# Substitutions in a minibinder against an actinomycete cupin

The target was a cupin type-2 domain-containing protein from Actinomycetes. Its site consisted mostly of loops, together with one face of a helix and small parts of the strands.

Target sequence: MFKDRFILLDAGQARPGRIPIPPAFSVKARTTDTEGRFSLLEVVVAQEIPRHTHHIADESIYVLEGELIVDFDDRTHTVTRGQFVLLPHGVPHALRPGAGRPPRVLQISSPGGWECFVEDMIEARSQISTGGRLDPVQLNLIAGKYDITYEEERRSV

Starting binder, 65 residues in three helices: QIYTAKDVEELRKEMVEKIENDDYTEEEYEQYKAKVDEIAQYGFSPKVMELIAAVDEMEEQLKKR

Structure prediction before any mutation:
């Protein structure tokens, strides 16, 4: 019943998932917890998340600590503690750590699905990357299940 | 330790060369695995996943020797 959907997590706790995922992705509300309405993660962004587009879900980011660099379409924004950014579906973005310690953020996908996509990527990693090289076609086959498209890098060198 | 995007790409290239040449020791594999585990603990992306998959490939190569 509706009361059974109540969730209270202690600091540092994460919702359990289908498989272990990196601690930098701490799931606070799973897609199933919200009946698909959203997912919420606390994320440490120590690595670049390459340019990609969510075709259905909007992504909301609230910065808890540090400096997040957001490349949205053809513009770059520096987002710091207490700031909020809405990344609307249909427009490509990339995320990078700024100066100093890696930023820690709240990341919300509306509707959900993001944490499930991360789980699928980890399980399918040998399909997506062979010989230490990412196969963009295979990455996008997995991402496409979640209406996500990663752009291929255009650098020849 | 915090690894930059450049550090991740350089590590990837090094591991790819080792895999292609099948030219590394079990000790070197353990060192790569430890480094990739550390990187993955504090960041995840398709690029970090390349490193994780590369560690899997090194492990499989060692089993076949």
């Amino acid at each position: 019943m509706f009361k059974d959907r109540f969730i209270l997590l202690d600091a540092g706790q994460a919702r359990p998932g289908r498989i272990p995922i990196p601690p930098a992705f701490s799931v606070k509300a799973r897609t199933t917890d919200t009946e698909g309405r959203f997912s919420l993660l606390e994320v440490v962004v120590a690595q670049e998340i390459p340019r990609h587009t969510h075709h259905i879900a909007d992504e909301s980011i609230y910065v808890l600590e540090g400096e997040l660099i957001v490349d949205f379409d053809d513009r770059t924004h520096t987002v710091t503690r207490g700031q909020f950014v809405l990344l609307p579906h249909g427009v490509p973005h990339a995320l990078r750590p700024g100066a100093g310690r890696p930023p820690r953020v709240l990341q919300i996908s509306s509707p959900g699905g993001w944490e499930c996509f991360v789980e699928d990527m980890i399980e399918a990693r040998s399909q997506i990357s062979t010989g230490g090289r990412l196969d963009p076609v295979q990455l996008n086959l997995i991402a496409g299940k979640y209406d996500i498209t990663y752009e291929e890098e255009r650098r020849s060198v | 330790q915090i690894y930059t995007a450049k550090d991740v790409e350089e590590l990837r290239k090094e591991m790819v060369e080792k895999i292609e040449n099948d030219d590394y020791t079990e000790e070197e594999y353990e060192q790569y695995k430890a480094k990739v585990d550390e990187i993955a603990q504090y960041g995840f992306s398709p690029k970090v996943m390349e490193l994780i998959a590369a560690v899997d490939e090194m492990e499989e190569q060692l089993k076949k020797r």

Every structure, gain, loss and unchanged result described here was estimated by computation, not measured. Each step altered the incumbent, meaning the best design up to that point.

## Helical faces and the N-terminal loop

Step 1, Arg12Thr/Ile39Gln/Lys47Arg, gave a predicted loss. Binder Arg12 had hydrogen-bonded to the backbone of target Gly132, binder Lys47 had formed a salt bridge with target Glu153, and binder Ile39 had only grazed the site. The variant could not be placed reliably, so the cost could not be traced to one substitution.

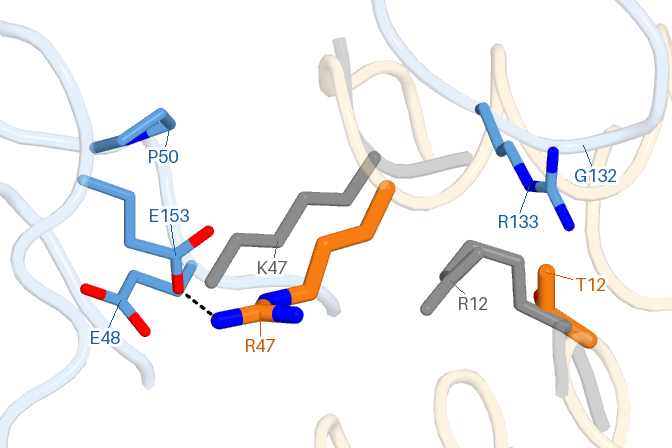
Lys47Arg and Arg12Thr near target Pro50, Gly132, Arg133 and Glu153, with old side chains gray, new ones orange and target residues blue. Only one of the repeated predictions is pictured each time, with dashes for its possible hydrogen bonds; the text follows the consensus of the predictions, so the two can differ.

In step 2, Tyr42Met/Val48Tyr left the modelled interface about level. Binder Met42 rested against target Ala46, and position 48 exchanged target Gln47 for Pro22, but backbone hydrogen bonds to target Gln47 and Ala24 disappeared. These changes may have offset each other, and the starting design was retained.

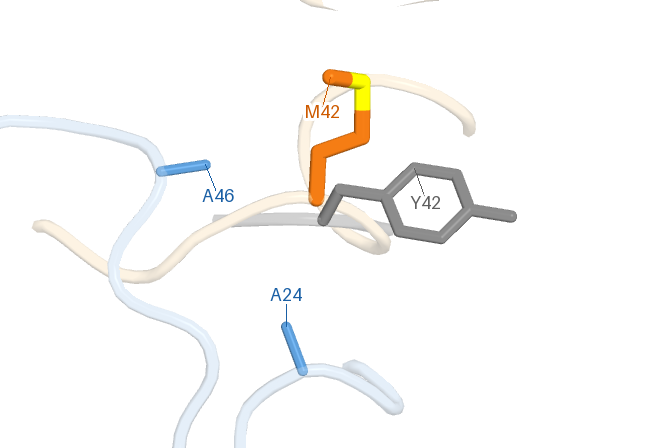
Tyr42Met beside target Ala24 and Ala46.

With Val8Thr/Pro46Gly/Glu50Phe in step 3, the modelled interface deteriorated sharply. Binder Pro46 had nestled among target Pro50, Leu134, Leu139 and Tyr150, while binder Glu50 had hydrogen-bonded to the backbone of that Leu134. Glycine lacks proline's ring and a phenylalanine side chain cannot make that bond, but no dependable complex emerged to test either explanation.

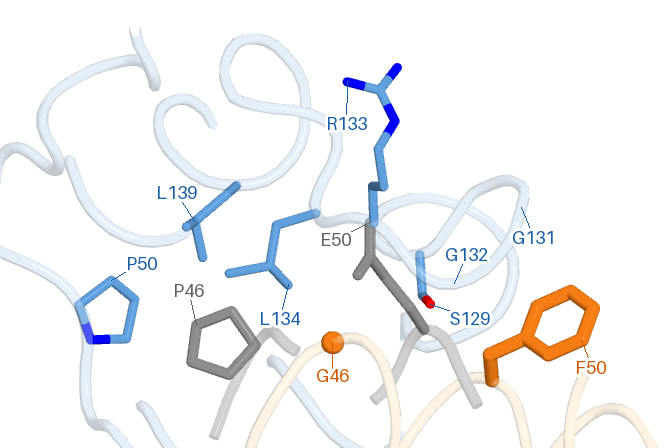
Glu50Phe and Pro46Gly with target Pro50, Arg133, Leu134 and Leu139.

Step 4, Glu20Trp, produced a large predicted loss. Binder Glu20, in helix 1, had made no lasting contact with the target, and the variant's placement was uncertain. The contacts did not explain this result.

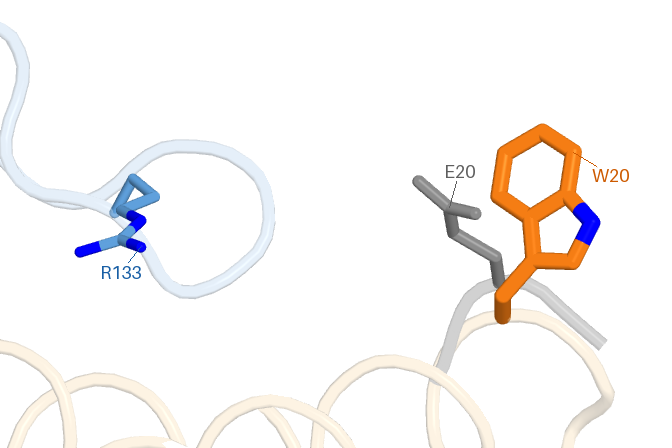
Glu20Trp near target Arg133.

Ile2Trp/Gln41Val, in step 5, brought a predicted loss. Binder Ile2 had leaned on target Pro102, and binder Gln41 had met target Pro23 while sharing a backbone hydrogen bond with target Ala24. Valine is a poor helix former and may have disturbed helix 2, though the variant had no reliable binding geometry and neither substitution was tested alone.

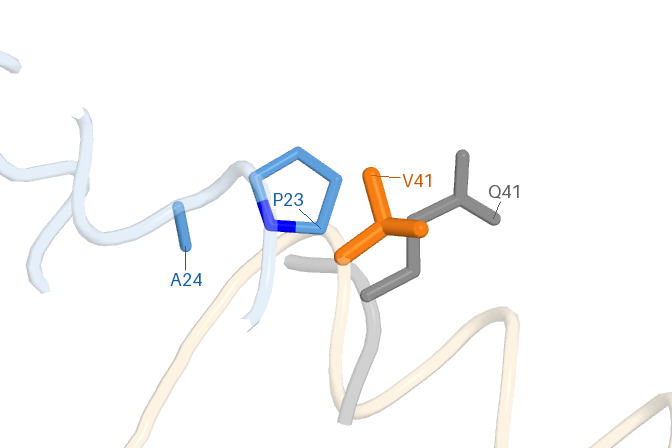
Gln41Val beside target Pro23 and Ala24.

Step 6 introduced Ile2Tyr, and the modelled interface improved. The binder's N-terminal loop still lay against target Pro102, and the backbone bond to target Ala24 moved from binder Gln41 to Ala40. Aromatic rings often stack well on proline, which may explain the gain. This variant became the incumbent.

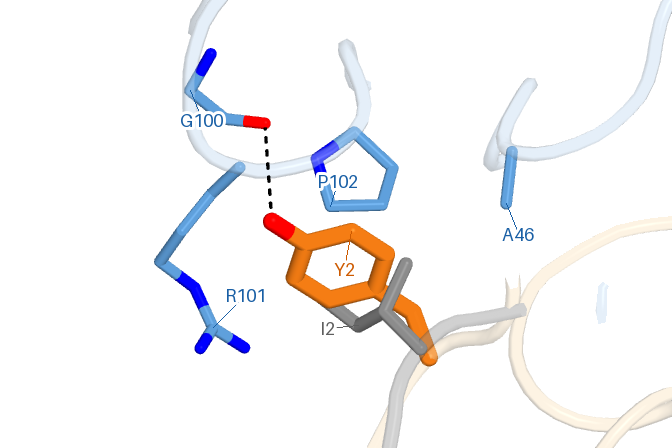
Ile2Tyr with target Ala46, Arg101 and Pro102.

## Helix 3 and the loop leading into it

Step 7, Glu50Asp, resulted in a predicted loss. Binder Asp50 kept the hydrogen bond to the target Leu134 backbone and added one to target Ser129, but lost glutamate's salt bridge with target Arg155 and its contact with target Arg133. Since the charge was unchanged, the shorter reach probably mattered.

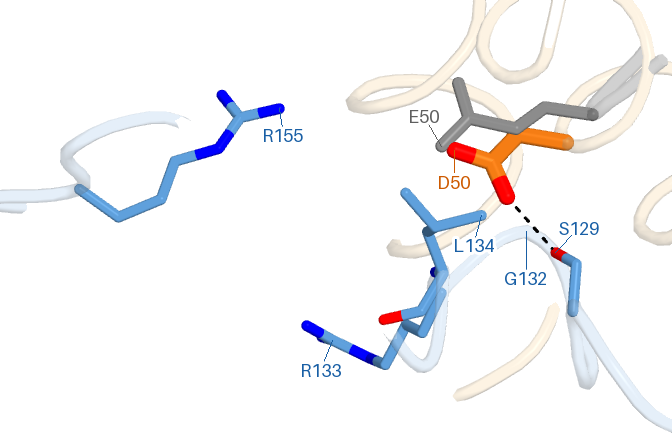
Glu50Asp among target Ser129, Arg133, Leu134 and Arg155.

After Val16Gln/Ser45Arg/Asp56Tyr in step 8, the modelled interface deteriorated greatly. Binder Val16 had touched target Gly132, and binder Asp56 had paired with target Arg125. Removing that charge pair, or crowding the binder loop at position 45 with arginine, could have contributed, but the variant found no convincing position on the target.

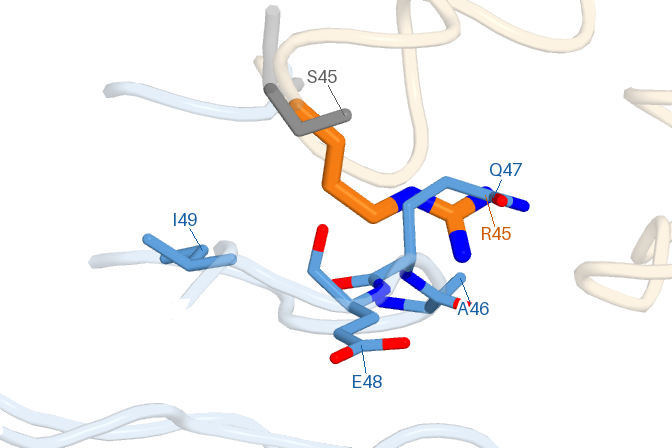
Ser45Arg near target Gln47 and Glu48, with the variant superimposed on the earlier design's pose.

Gly43Ser/Lys47Gln made no appreciable predicted difference in step 9. Binder Ser43 hydrogen-bonded to target Gln47, while binder position 47 traded its salt bridge with target Glu153 for a hydrogen bond to the target Glu48 backbone. Backbone bonds lost elsewhere may have balanced these additions, and neither substitution was kept.

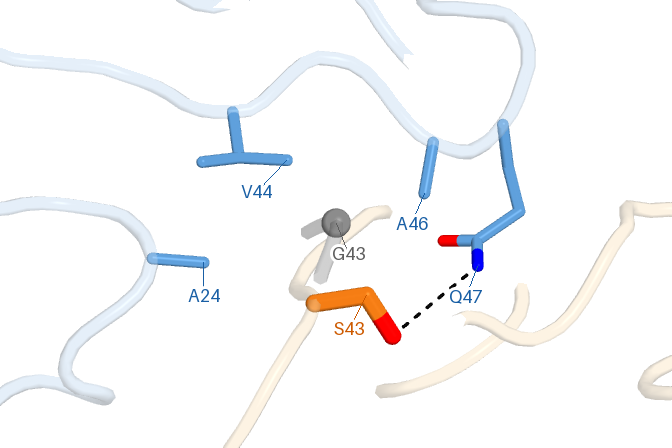
Gly43Ser with target Ala24, Val44, Ala46 and Gln47.

## The hydrophobic patch and its rim

Step 10, Tyr2Glu/Met49Leu, gave a large predicted gain. Binder Leu49 preserved methionine's contacts with target Met121, Arg125 and Ile128 and also reached target Ile122, whereas binder Glu2 let go of target Pro102. A better fit of branched leucine against the target helix seemed the likelier cause, although it was not isolated. Both substitutions passed into the new incumbent.

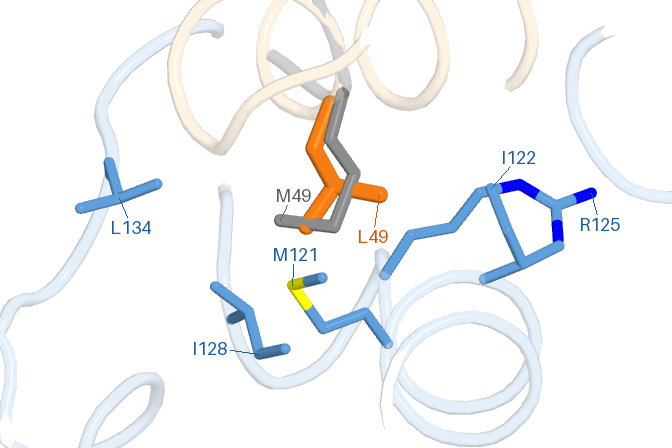
Met49Leu against target Met121, Ile122, Arg125 and Ile128.

In step 11, Ala5Asp caused a large predicted loss. Binder Ala5, in helix 1, had lacked a steady partner. Aspartate touched target Gln47 and hydrogen-bonded to the target Glu48 backbone, but also came close to that glutamate's negative charge. Repulsion or the accompanying rearrangement of helix 1 contacts may have outweighed the new bond.

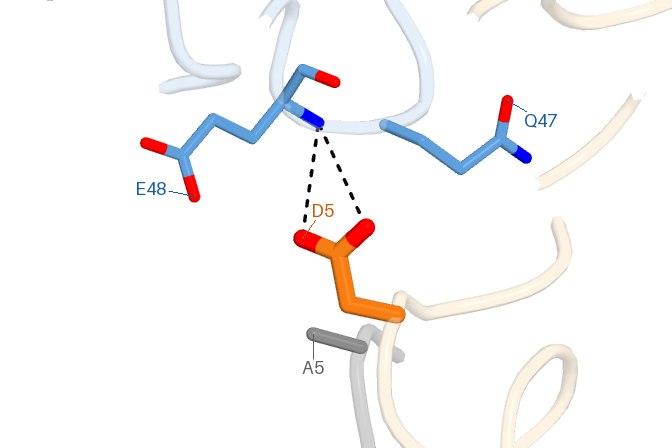
Ala5Asp beside target Gln47 and Glu48.

Step 12 combined Leu49Phe/Glu50Leu, and the modelled interface deteriorated severely. Phenylalanine may have been too bulky for leucine's place beside target Met121 and Ile122, and binder position 50 lost the polar group suited to the target Leu134 backbone. Without a trustworthy model of the complex, both remained inferences.

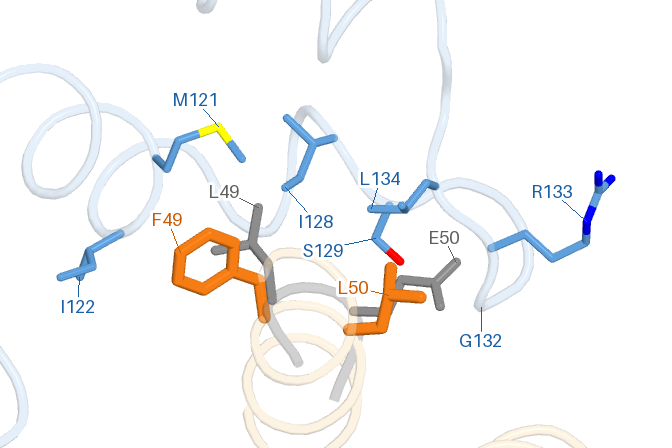
Glu50Leu and Leu49Phe with target Met121, Ile122, Arg133 and Leu134.

Glu2Tyr/Ala5Asp, in step 13, was predicted to be roughly even with the incumbent, which stayed in place. Binder Tyr2 lay against target Arg101 and Pro102 and hydrogen-bonded to the arginine, while binder Asp5 again bonded to the target Glu48 backbone. Because Ala5Asp alone had been so costly, tyrosine appeared to compensate for it.

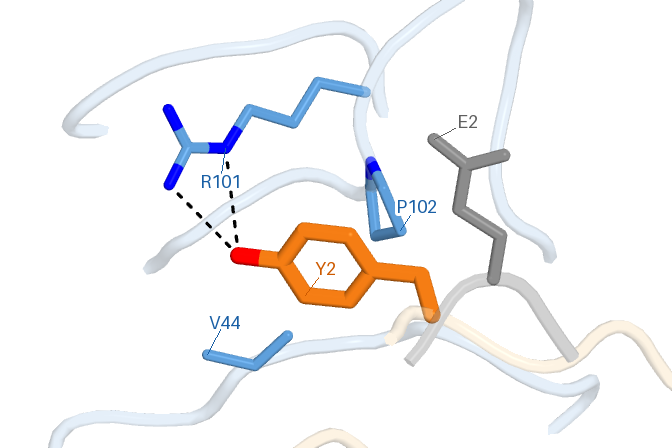
Glu2Tyr near target Val44, Arg101 and Pro102, with the old binder superimposed on the new pose.

Step 14, Pro46Leu, led to a large predicted loss. Binder Leu46 retained the contacts with target Pro50, Leu139 and Tyr150 and even added target Leu134, yet a salt bridge to target Arg133 and a backbone bond to target Ala24 vanished elsewhere. Proline's rigidity at the start of helix 3 may have mattered more than extra hydrophobic surface, which would also fit the glycine variant.

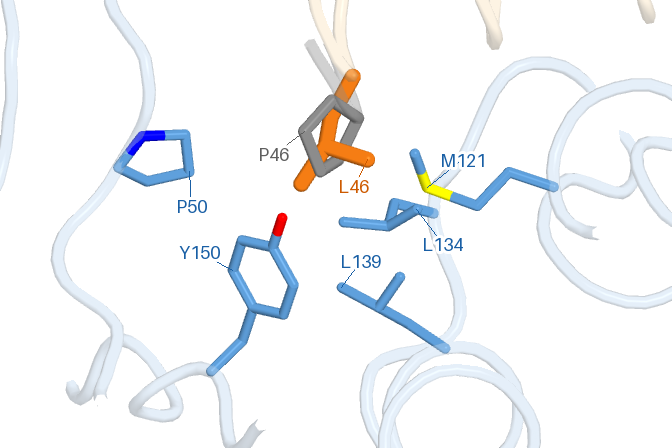
Pro46Leu among target Pro50, Leu134, Leu139 and Tyr150.

With Glu2Tyr/Thr4Asn/Ile52Met in step 15, the modelled interface improved. Binder Tyr2 covered target Val44, Arg101 and Pro102 and hydrogen-bonded to the arginine. Flexible binder Met52 settled against target Pro22 and Arg125, which isoleucine had only brushed, while binder Asn4 made little contact. Step 13 suggested that tyrosine contributed, but the individual shares were unresolved. All three substitutions were carried forward.

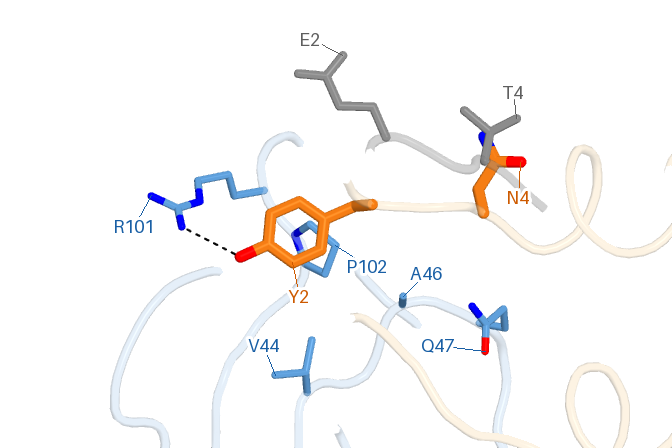
Glu2Tyr and Thr4Asn near target Val44, Gln47, Arg101 and Pro102, with the old binder superimposed on the new pose.

Met52Asp followed in step 16, with a large predicted loss. Binder Asp52 no longer reached target Pro22 and scarcely met target Arg125, forming no salt bridge despite the opposite charge. The position seemed to need nonpolar length more than a short acid.

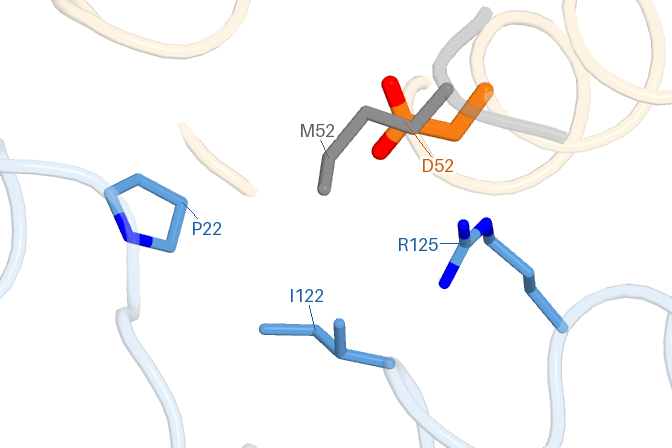
Met52Asp with target Pro22, Ile122 and Arg125.

In step 17, Gln41Glu/Phe44Pro/Glu50Lys made the modelled interface deteriorate steeply. Binder Phe44 had projected from its loop onto target Pro22, Phe25 and Ile122, and binder Glu50 had formed a salt bridge with target Arg133. Losing the aromatic ring and reversing that charge were both plausible causes, though the variant's arrangement was too uncertain to interpret.

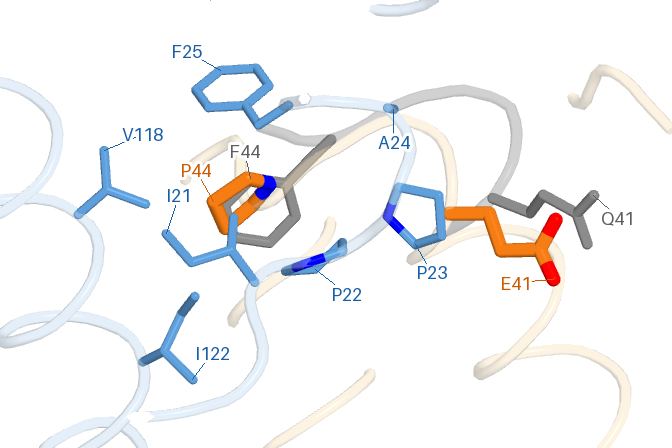
Phe44Pro and Gln41Glu near target Pro22, Pro23, Phe25 and Ile122, with the variant superimposed on the earlier design's pose.

Step 18, Phe44Leu/Glu50Tyr, gave a large predicted loss. Binder Leu44 touched the same target residues as phenylalanine, perhaps filling the space less fully. Binder Tyr50 lay on target Ser129 and Gly132, giving up the salt bridge to target Arg133 and the bond to the target Leu134 backbone. That was the more visible damage, but either substitution could have contributed.

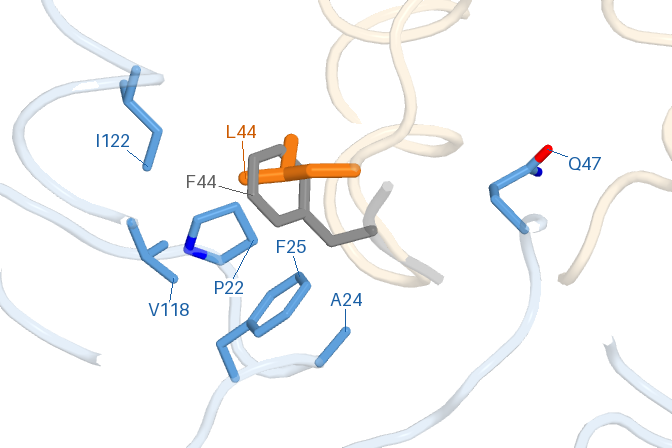
Phe44Leu against target Pro22, Phe25 and Ile122.

## The whole interface

The best design overall came from step 15. It carried Ile2Tyr/Thr4Asn/Met49Leu/Ile52Met relative to the start, a large predicted gain, and its interface was modelled with confidence.

Final sequence: QYYNAKDVEELRKEMVEKIENDDYTEEEYEQYKAKVDEIAQYGFSPKVLELMAAVDEMEEQLKKR

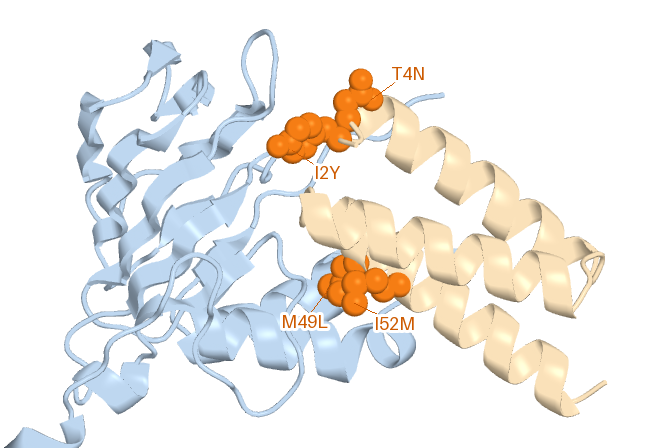
The final complex, with the target pale blue, the binder pale orange and side chains that differ from the start shown as orange spheres.

The predictions favored a hydrophobic center of binder Phe44, Leu49 and Met52, facing target Pro22, Phe25, Met121, Ile122 and Arg125, with binder Pro46 starting helix 3. At the rim they favored tyrosine at binder position 2, against target Arg101 and Pro102.

Acidic side chains bordered that center. Binder Glu50 reached target Arg133 and the Leu134 backbone, and every variant that replaced it fared worse. Binder Glu9 and Asp56 paired with target Arg133 and Arg125, respectively, though neither was tested alone.

Single substitutions argued against aspartate at binder positions 5, 50 and 52, leucine at 46 and tryptophan at 20. Combined substitutions suggested, less firmly, avoiding a smaller residue at 44 or an aromatic one at 49. Overall, the predictions favored well-fitted nonpolar side chains in the center, with acids placed within reach of the target's arginines and away from its Glu48.